The target is an anti-sigma factor from Nocardia yunnanensis.

Target sequence: MESGEWDMIVDGAGVRARRHTGRVGLWVPAEASQLTILRAVTETVLLTADFTLDVVTDVRVALDEVATAIVLSAVPDGTIECEFVLDSGQVEVTVSAVTASGDVFAQNDFARHLLGAMTDTMRIAHENLDHQRGGYPLSVYFVRRT

Starting binder sequence: MSEEEKERFREFFRAVYEFLKVFRKLKNEGFDEDELKEELVKVFREFKKRYGFESGDREEIIAIVEYFARKDALYNPDGREFVDLMKEVIKEVL

Predicted structure:
């Protein structure tokens, strides 16, 4: 009895259905021409996970703003790395790059406002100059909930 | 920013994005500036009714237009024309 019901009652705090909708990662060259690929993947990943068009749009806009800022501050041969973590009712996005500036959103109040409007949580981490990588490592993390 | 304020901004942002798509489609179809303005005025009036845009929203909508123009300039030099035309449309309707 317990083993059969235990299989149905896995989640530790009682019956908790854990939905794993996926984890998707990609990278593209940090070039304006490559942002089309990033946009298309973003839309496909979120629509496949059954997010609404409104949420898909908000995430795509936020990601595109971050990616554009990286392109404008790209180091030679730089890349944009992106990871989506999909769960029931939310998507988490992490964007990583090496940039020529230690603050790609400096003096850009509209970009900060846009990102705040399109996301529920956002964190931006700029690291110190990394001479081996030829620039400033950047990590941007944001969440959008339905 | 409250959830209501976020949703209102998202509505403005989506509306401007849709106008940019209409602008590009009509330019590709060969509409001149006067024809384009006339059609965009019609479309913006429908958006005004749908979303309840008022004259107090003008400045924020223009800021979004300027944002899209800056982004468009990365790929295409037509961004100035879009900004100038949309400012005229917004002034006429709002």
């Amino acid at each position: 009895m317990e083993s059969g019901e235990w299989d149905m009652i896995v989640d530790g705090a009682g019956v908790r259905a854990r939905r794993h909708t996926g984890r998707v990662g990609l990278w593209v060259p940090a070039e304006a021409s490559q942002l089309t690929i990033l946009r298309a993947v973003t839309e496909t990943v979120l629509l496949t996970a059954d997010f609404t068009l409104d949420v898909v749009t908000d995430v795509r806009v936020a990601l595109d703003e971050v990616a554009t800022a990286i392109v404008l501050s790209a180091v030679p041969d730089g890349t944009i790395e992106c990871e989506f973590v999909l769960d029931s009712g939310q998507v988490e996005v992490t964007v990583s790059a090496v940039t020529a500036s230690g603050d790609v959103f400096a003096q850009n109040d509209f970009a900060r406002h846009l990102l705040g409007a399109m996301t529920d949580t956002m964190r931006i981490a700029h690291e110190n100059l990394d001479h081996q990588r030829g620039g400033y490592p950047l990590s941007v993390y944001f969440v959008r909930r339905t | 920013m409250s959830e209501e304020e976020k949703e209102r901004f998202r509505e403005f942002f989506r509306a401007v994005y849709e106008f940019l798509k209409v602008f590009r489609k009509l330019k590709n179809e060969g509409f001149d500036e006067d024809e384009l303005k006339e059609e965009l005025v019609k479309v913006f009036r429908e958006f005004k009714k749908r979303y309840g845009f008022e004259s107090g929203d003008r400045e924020e909508i223009i800021a979004i237009v300027e944002y899209f123009a800056r982004k468009d300039a990365l790929y295409n030099p037509d961004g100035r024309e879009f900004v100038d035309l949309m400012k005229e449309v917004i002034k006429e309707v709002l």

All structures and binding effects described here are computed, and none has been measured.

Is a binder with R to Q at position 10, Y to R at 67 and L to Y at 74 a weaker or stronger partner for the target? Much weaker, the prediction suggests. In the starting design, our first incumbent, R10 forms a salt bridge with the target's D58 and a hydrogen bond to its A117 backbone, while Y67 rests on the target's F110 and L114. Binder L74 has no steady partner. The variant finds no reliable pose, plausibly because it gives up both a charge pair and aromatic packing.

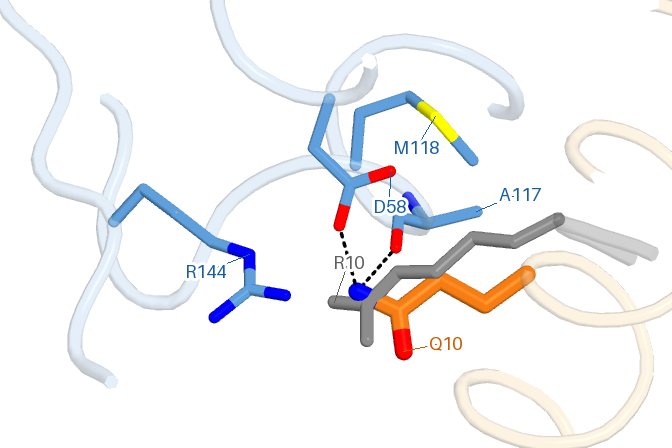
R to Q at position 10 is shown near target D58, A117, M118 and R144, with the old side chain gray, the new one orange and target residues blue. Throughout, dashed lines are the polar contacts of just the one model drawn; the discussion ignores those that don't recur across predictions.

Do M to S at position 1, F to V at 9 and R to Y at 14 sacrifice binding strength? Yes, much of the predicted strength is lost. The incumbent's M1 and F9 cover the target's H113 and A117, with F9 also reaching F110, L114 and M118. Binder R14 pairs with target D54 and D58. Smaller side chains probably leave the greasy patch exposed, and tyrosine cannot form salt bridges. No convincing complex emerges.

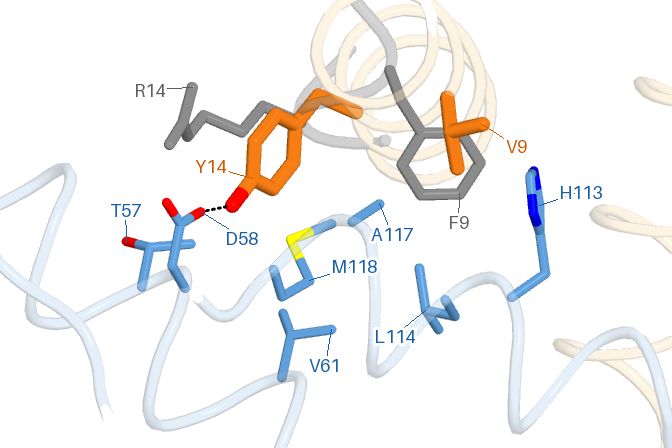
F to V at position 9 and R to Y at 14 appear near target D58, H113 and L114.

Does the design with F to L at position 13 and R to N at 14 bind less well than the incumbent? Yes, far less well in the model. On the binder's first helix, F13 nestles against target V61, L114 and M118. Leucine is hydrophobic but smaller, and neutral asparagine cannot offset the target's D54 and D58. Either replacement could explain why the pose becomes uncertain.

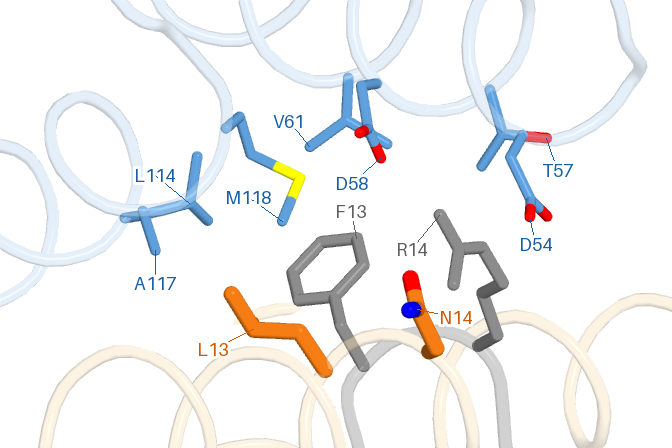
F to L at position 13 and R to N at 14 appear near target D54, D58, V61 and L114.

Do R to N at position 10 and R to A at 70 weaken the interaction? Yes, the computed interaction weakens greatly. Binder R70 only grazes the target's F110, and alanine makes no steady contact there. N10 gives up arginine's links to target D58, A117 and M118 and hydrogen-bonds to H113 instead. The binder shifts, gaining some packing elsewhere but losing its M1 contacts. Arginine's reach and charge may help hold the first helix in place.

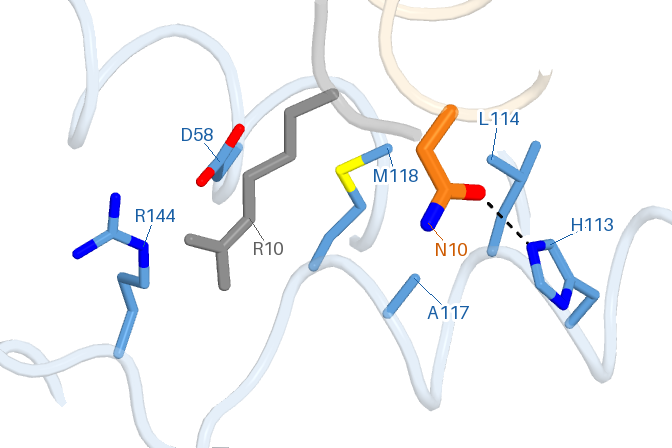
R to N at position 10 is shown with target D58, H113, A117 and M118.

Do F to Y at position 13 and R to K at 70 make this a better binder? No, it is predicted to be about the same, so the incumbent stays. Y13 covers the same target residues as phenylalanine, V61, L114 and M118, suggesting room for a hydroxyl. Binder K70 has no steady contact, and K71 loses its hydrogen bond to target T68, at little apparent cost.

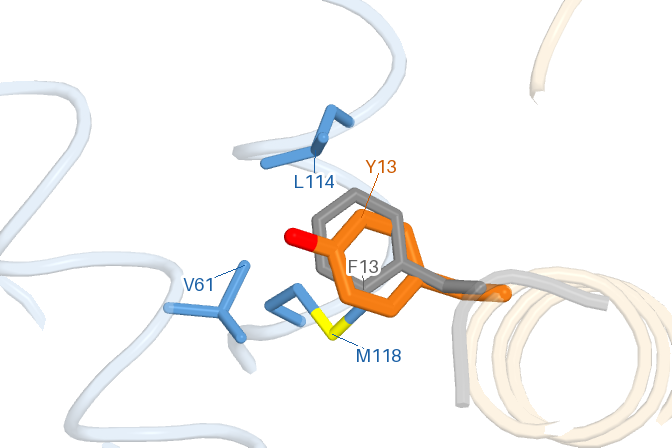
F to Y at position 13 is shown against target V61, L114 and M118.

Is the design with R to L at position 10 and I to P at 64 a weaker or stronger partner? Far weaker, by prediction, with no dependable pose. Leucine cannot reproduce R10's salt bridge to target D58 or its side-chain hydrogen bond. The incumbent's I64 lies against target F110 from the third helix, which proline may also distort.

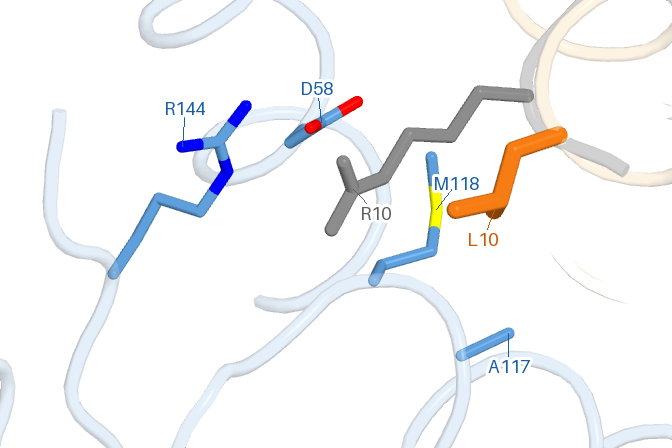
R to L at position 10 is shown near target D58, A117, M118 and R144.

Do E to L at position 18 and L to R at 74 sacrifice binding strength? No, predicted strength improves, and this design becomes the incumbent. Neither original residue has a steady partner. Now L18, on the first helix, touches target T57, and R74, in a loop, lies against target L72. Binder R10 trades its salt bridge with target D58 for one with D120, and binder F13 takes over from F9 on target F110. The gain may come from extending the interface at its edges, though the replacements cannot be credited separately.

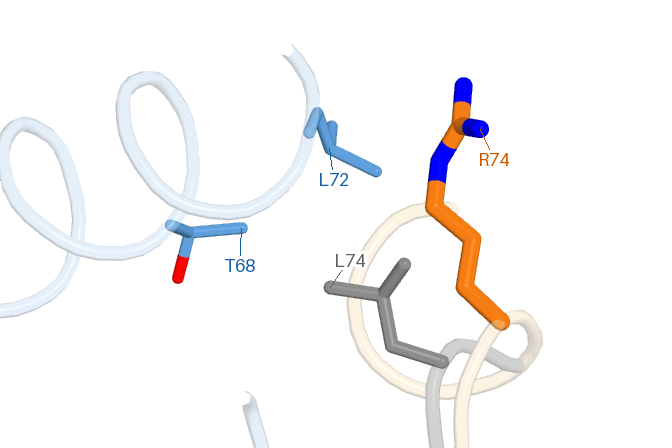
L to R at position 74 is shown beside target T68 and L72.

Does the design with F to H at position 13, L to F at 18 and R to K at 74 bind less well than the incumbent? Yes, it is expected to bind much less well. Binder F13 now spans target F110, H113, L114, A117 and M118, a mostly nonpolar surface that probably suits histidine poorly. The residues touching target T57 and L72 change too, so the loss of a clear pose has several possible sources.

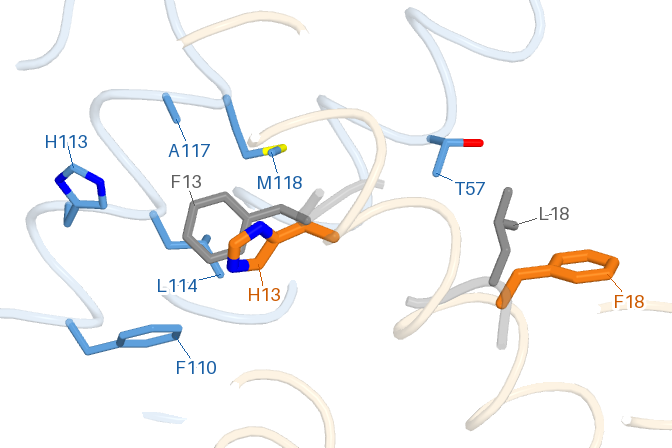
F to H at position 13 and L to F at 18 appear near target T57, F110, L114 and M118.

Do A to G at position 63 and Y to R at 67 weaken the interaction? Yes, severely in the prediction, which settles on no pose. The incumbent's Y67 both packs against target F110 and hydrogen-bonds to E65. Arginine could in principle pair with that glutamate, but may be a poor substitute for the ring. Binder A63 only brushes target F110, though glycine could loosen its helix.

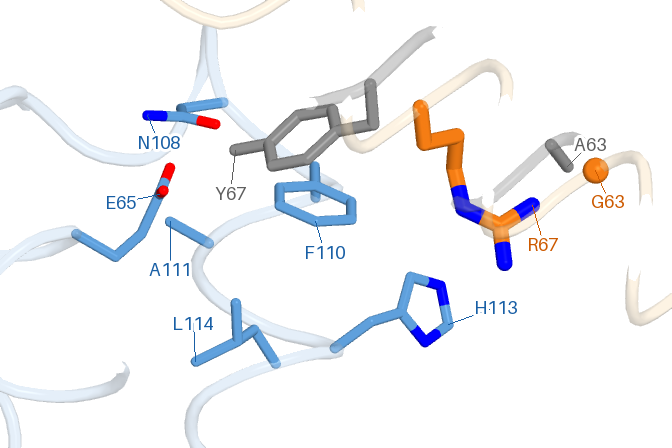
Y to R at position 67 and A to G at 63 appear near target E65, N108 and F110.

Do F to Y at position 9, R to L at 10 and F to I at 68 make this a better binder? No, a far worse one in the model, with no trustworthy pose. Binder F9 rests on target H113, and F68 on target L114. Isoleucine offers less surface there, while leucine at 10 forfeits the bonds to target D120 and the A117 backbone, perhaps the larger cost.

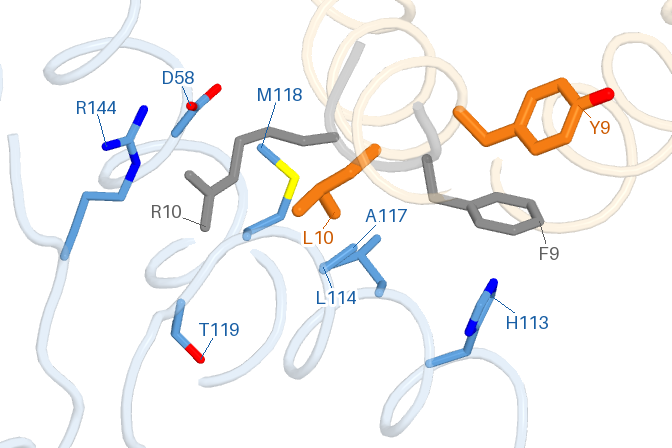
R to L at position 10 and F to Y at 9 are laid onto the earlier design's pose near target D58, H113 and A117.

Is the design with R to K at position 10, F to G at 13 and Y to G at 67 a weaker or stronger partner? Much weaker, according to the computation, and its placement is uncertain. The glycines strip away rings that cover target F110 and its neighbors, and may destabilize both helices. With so much removed, we cannot tell whether lysine could stand in for R10.

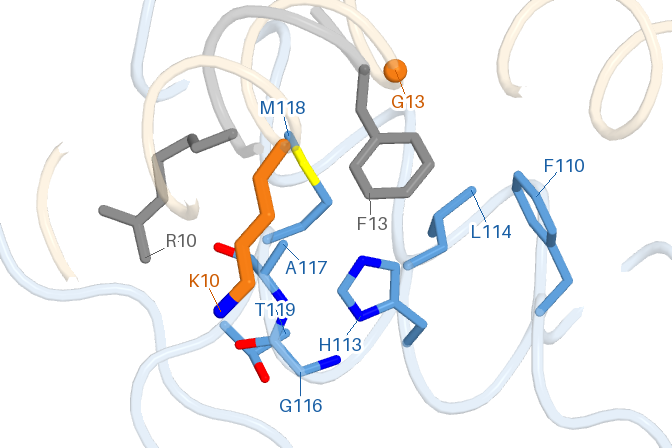
R to K at position 10 and F to G at 13 are laid onto the earlier design's pose near target F110, A117 and M118.

Do R to H at position 10 and A to Y at 63 sacrifice binding strength? Yes, predicted strength falls sharply, and no firm pose remains. Histidine is shorter than arginine and mostly uncharged, so it is unlikely to keep the salt bridge to target D120. Tyrosine may also crowd target F110, which the binder's alanine just reaches.

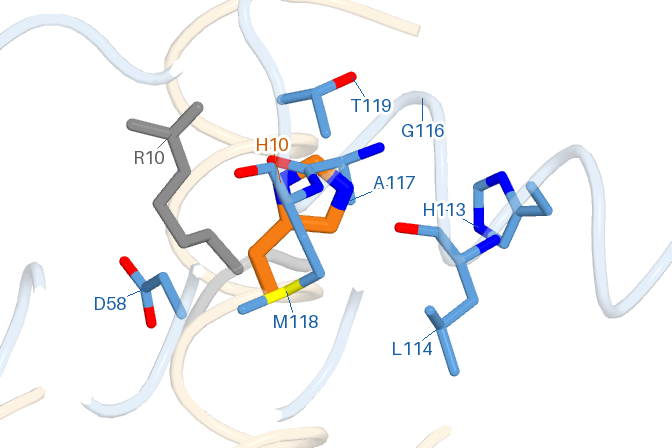
R to H at position 10 is laid onto the earlier design's pose near target D58, A117 and M118.

Does the design with Y to R at position 67 and K to Q at 71 bind less well than the incumbent? Yes, far less well by prediction. Binder Y67 and K71 both engage target E65, through a hydrogen bond and a salt bridge respectively. Moving the positive charge one helical turn yields no credible complex, possibly because the ring on target F110 disappears as well.

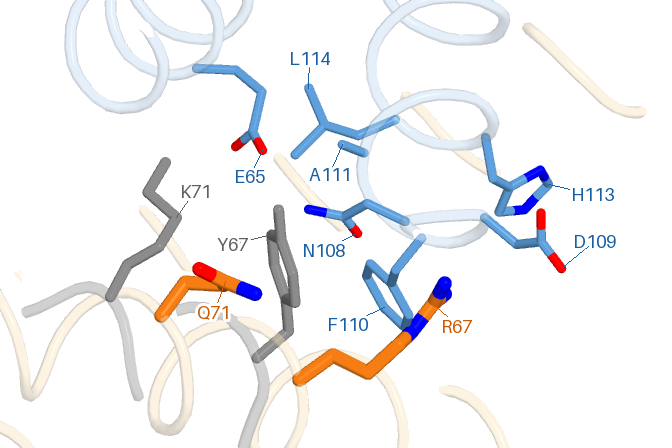
Y to R at position 67 and K to Q at 71 are laid onto the earlier design's pose near target E65 and F110.

Do F to H at position 13, R to L at 50 and Y to F at 51 weaken the interaction? Yes, the modelled interaction is much weaker and the pose unresolved. On the binder's second helix, R50 forms a salt bridge with target D54, which Y51 scarcely meets. Leucine removes that charge pair, and histidine again puts a polar ring on the patch around target L114. Both may contribute.

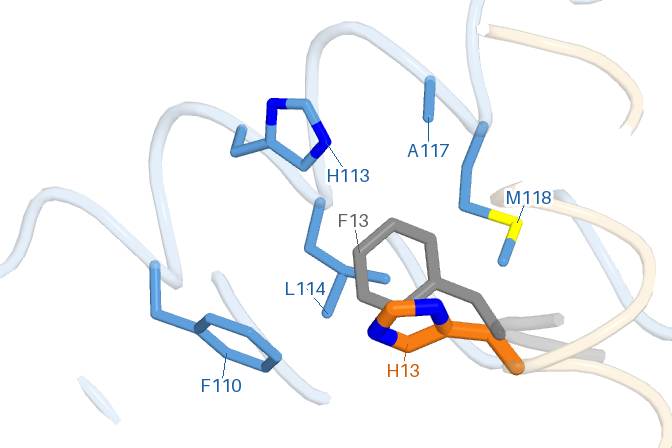
F to H at position 13 is shown near target F110, H113, L114 and M118.

Do F to Y at position 9, Y to F at 17 and K to R at 71 make this a better binder? Yes, they are predicted to, and all are carried into a new incumbent. Y9 stays on target H113. The ring at 17 moves from target T57 and V61 to R60, V61 and D64. R71 keeps lysine's contacts with target E65 and T68 and adds a salt bridge to D64, as its broad charged tip allows. Binder Y75 also gains packing on target L72. These small adjustments seem to improve the fit, but none is tested alone.

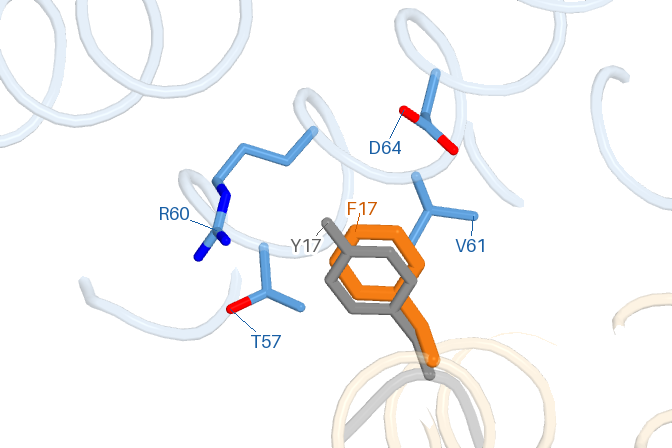
Y to F at position 17 is shown with target T57, R60, V61 and D64.

Is the design with K to F at position 21 and Y to L at 67 a weaker or stronger partner? Far weaker, the model indicates, with no stable placement. Binder K21 sits near the target's like-charged R60, so removing its charge might seem helpful. However, leucine cannot supply Y67's hydrogen bonds to target E65 and N108, and it fits differently against F110. That loss may outweigh any relief.

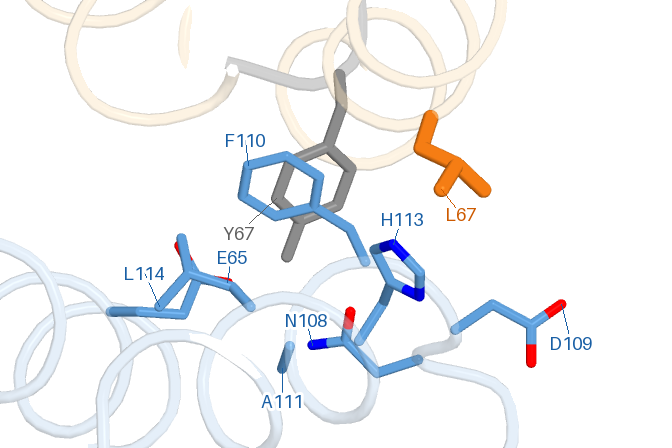
Y to L at position 67 is shown near target E65, N108 and F110.

Do R to M at position 50, Y to F at 67 and F to Y at 68 sacrifice binding strength? Yes, a large share of it in the prediction, which gives no secure pose. The rings remain, but position 67 loses the hydroxyl suited to target E65, while position 68 gains one beside the nonpolar target L114. Methionine also removes the salt bridge to target D54. Any of these could be responsible.

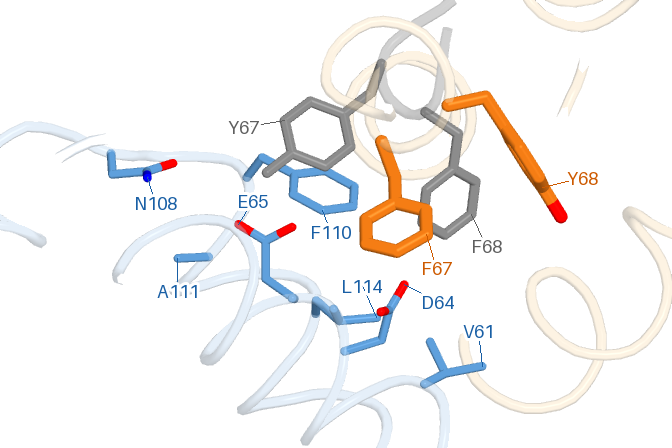
Y to F at position 67 and F to Y at 68 appear near target E65, F110 and L114.

Does the design with F to Y at position 13, D to E at 34 and V to E at 41 bind less well than the incumbent? No, it is predicted to bind better and takes over as incumbent. Y13 keeps phenylalanine's packing, reaches target F110 and hydrogen-bonds to H113, while binder M1 regains target A117. Positions 34 and 41, on the second helix, have no steady target contact before or after, so contacts cannot explain any part they play. The new hydrogen bond may help, but Y13 brought no gain in an earlier design that lacked this bond.

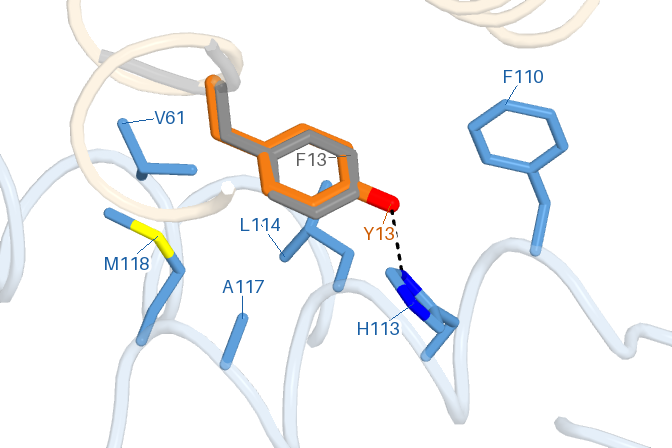
F to Y at position 13 is shown with target F110, H113, L114 and M118.

This last design is the best overall, with a confidently modelled interface and far better predicted binding than the start. It carries Y9, Y13, F17, L18, E34, E41, R71 and R74.

Final binder sequence: MSEEEKERYREFYRAVFLFLKVFRKLKNEGFDEEELKEELEKVFREFKKRYGFESGDREEIIAIVEYFARRDARYNPDGREFVDLMKEVIKEVL

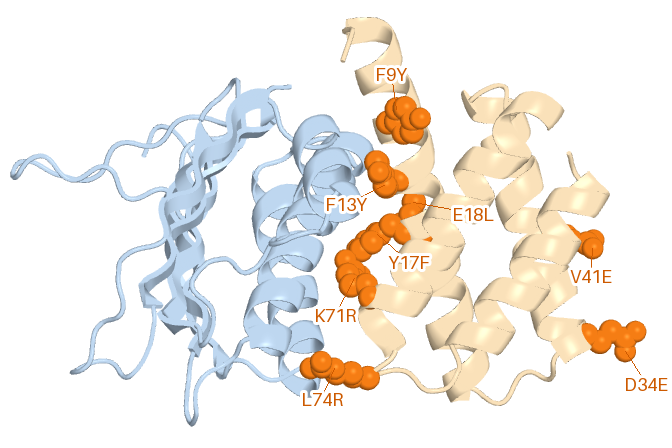
The final complex shows the target in pale blue and the binder in pale orange, with side chains that differ from the start as orange spheres.

For this target, the predictions favor aromatic cover over the patch formed by its F110, H113, L114, A117 and M118. On the binder, that means phenylalanine or tyrosine at 9 and 13, phenylalanine at 68, and tyrosine at 67, whose hydroxyl can also reach target E65.

Around that patch, they favor long, positive side chains facing the target's acids: binder R10 toward D120, R14 toward D54 and D58, R50 toward D54, and R71 toward D64 and E65. At the edges, the best design places F17 on target V61, L18 on T57, and R74 and Y75 on L72.

The predictions argue against replacing binder R10, R14 or Y67, putting histidine or a smaller side chain at 13, removing the charge at 50, or introducing glycine or proline into the contacting helices. Because every design combines replacements, these preferences are inferences, best supported where the same outcome recurs, as at positions 10 and 67.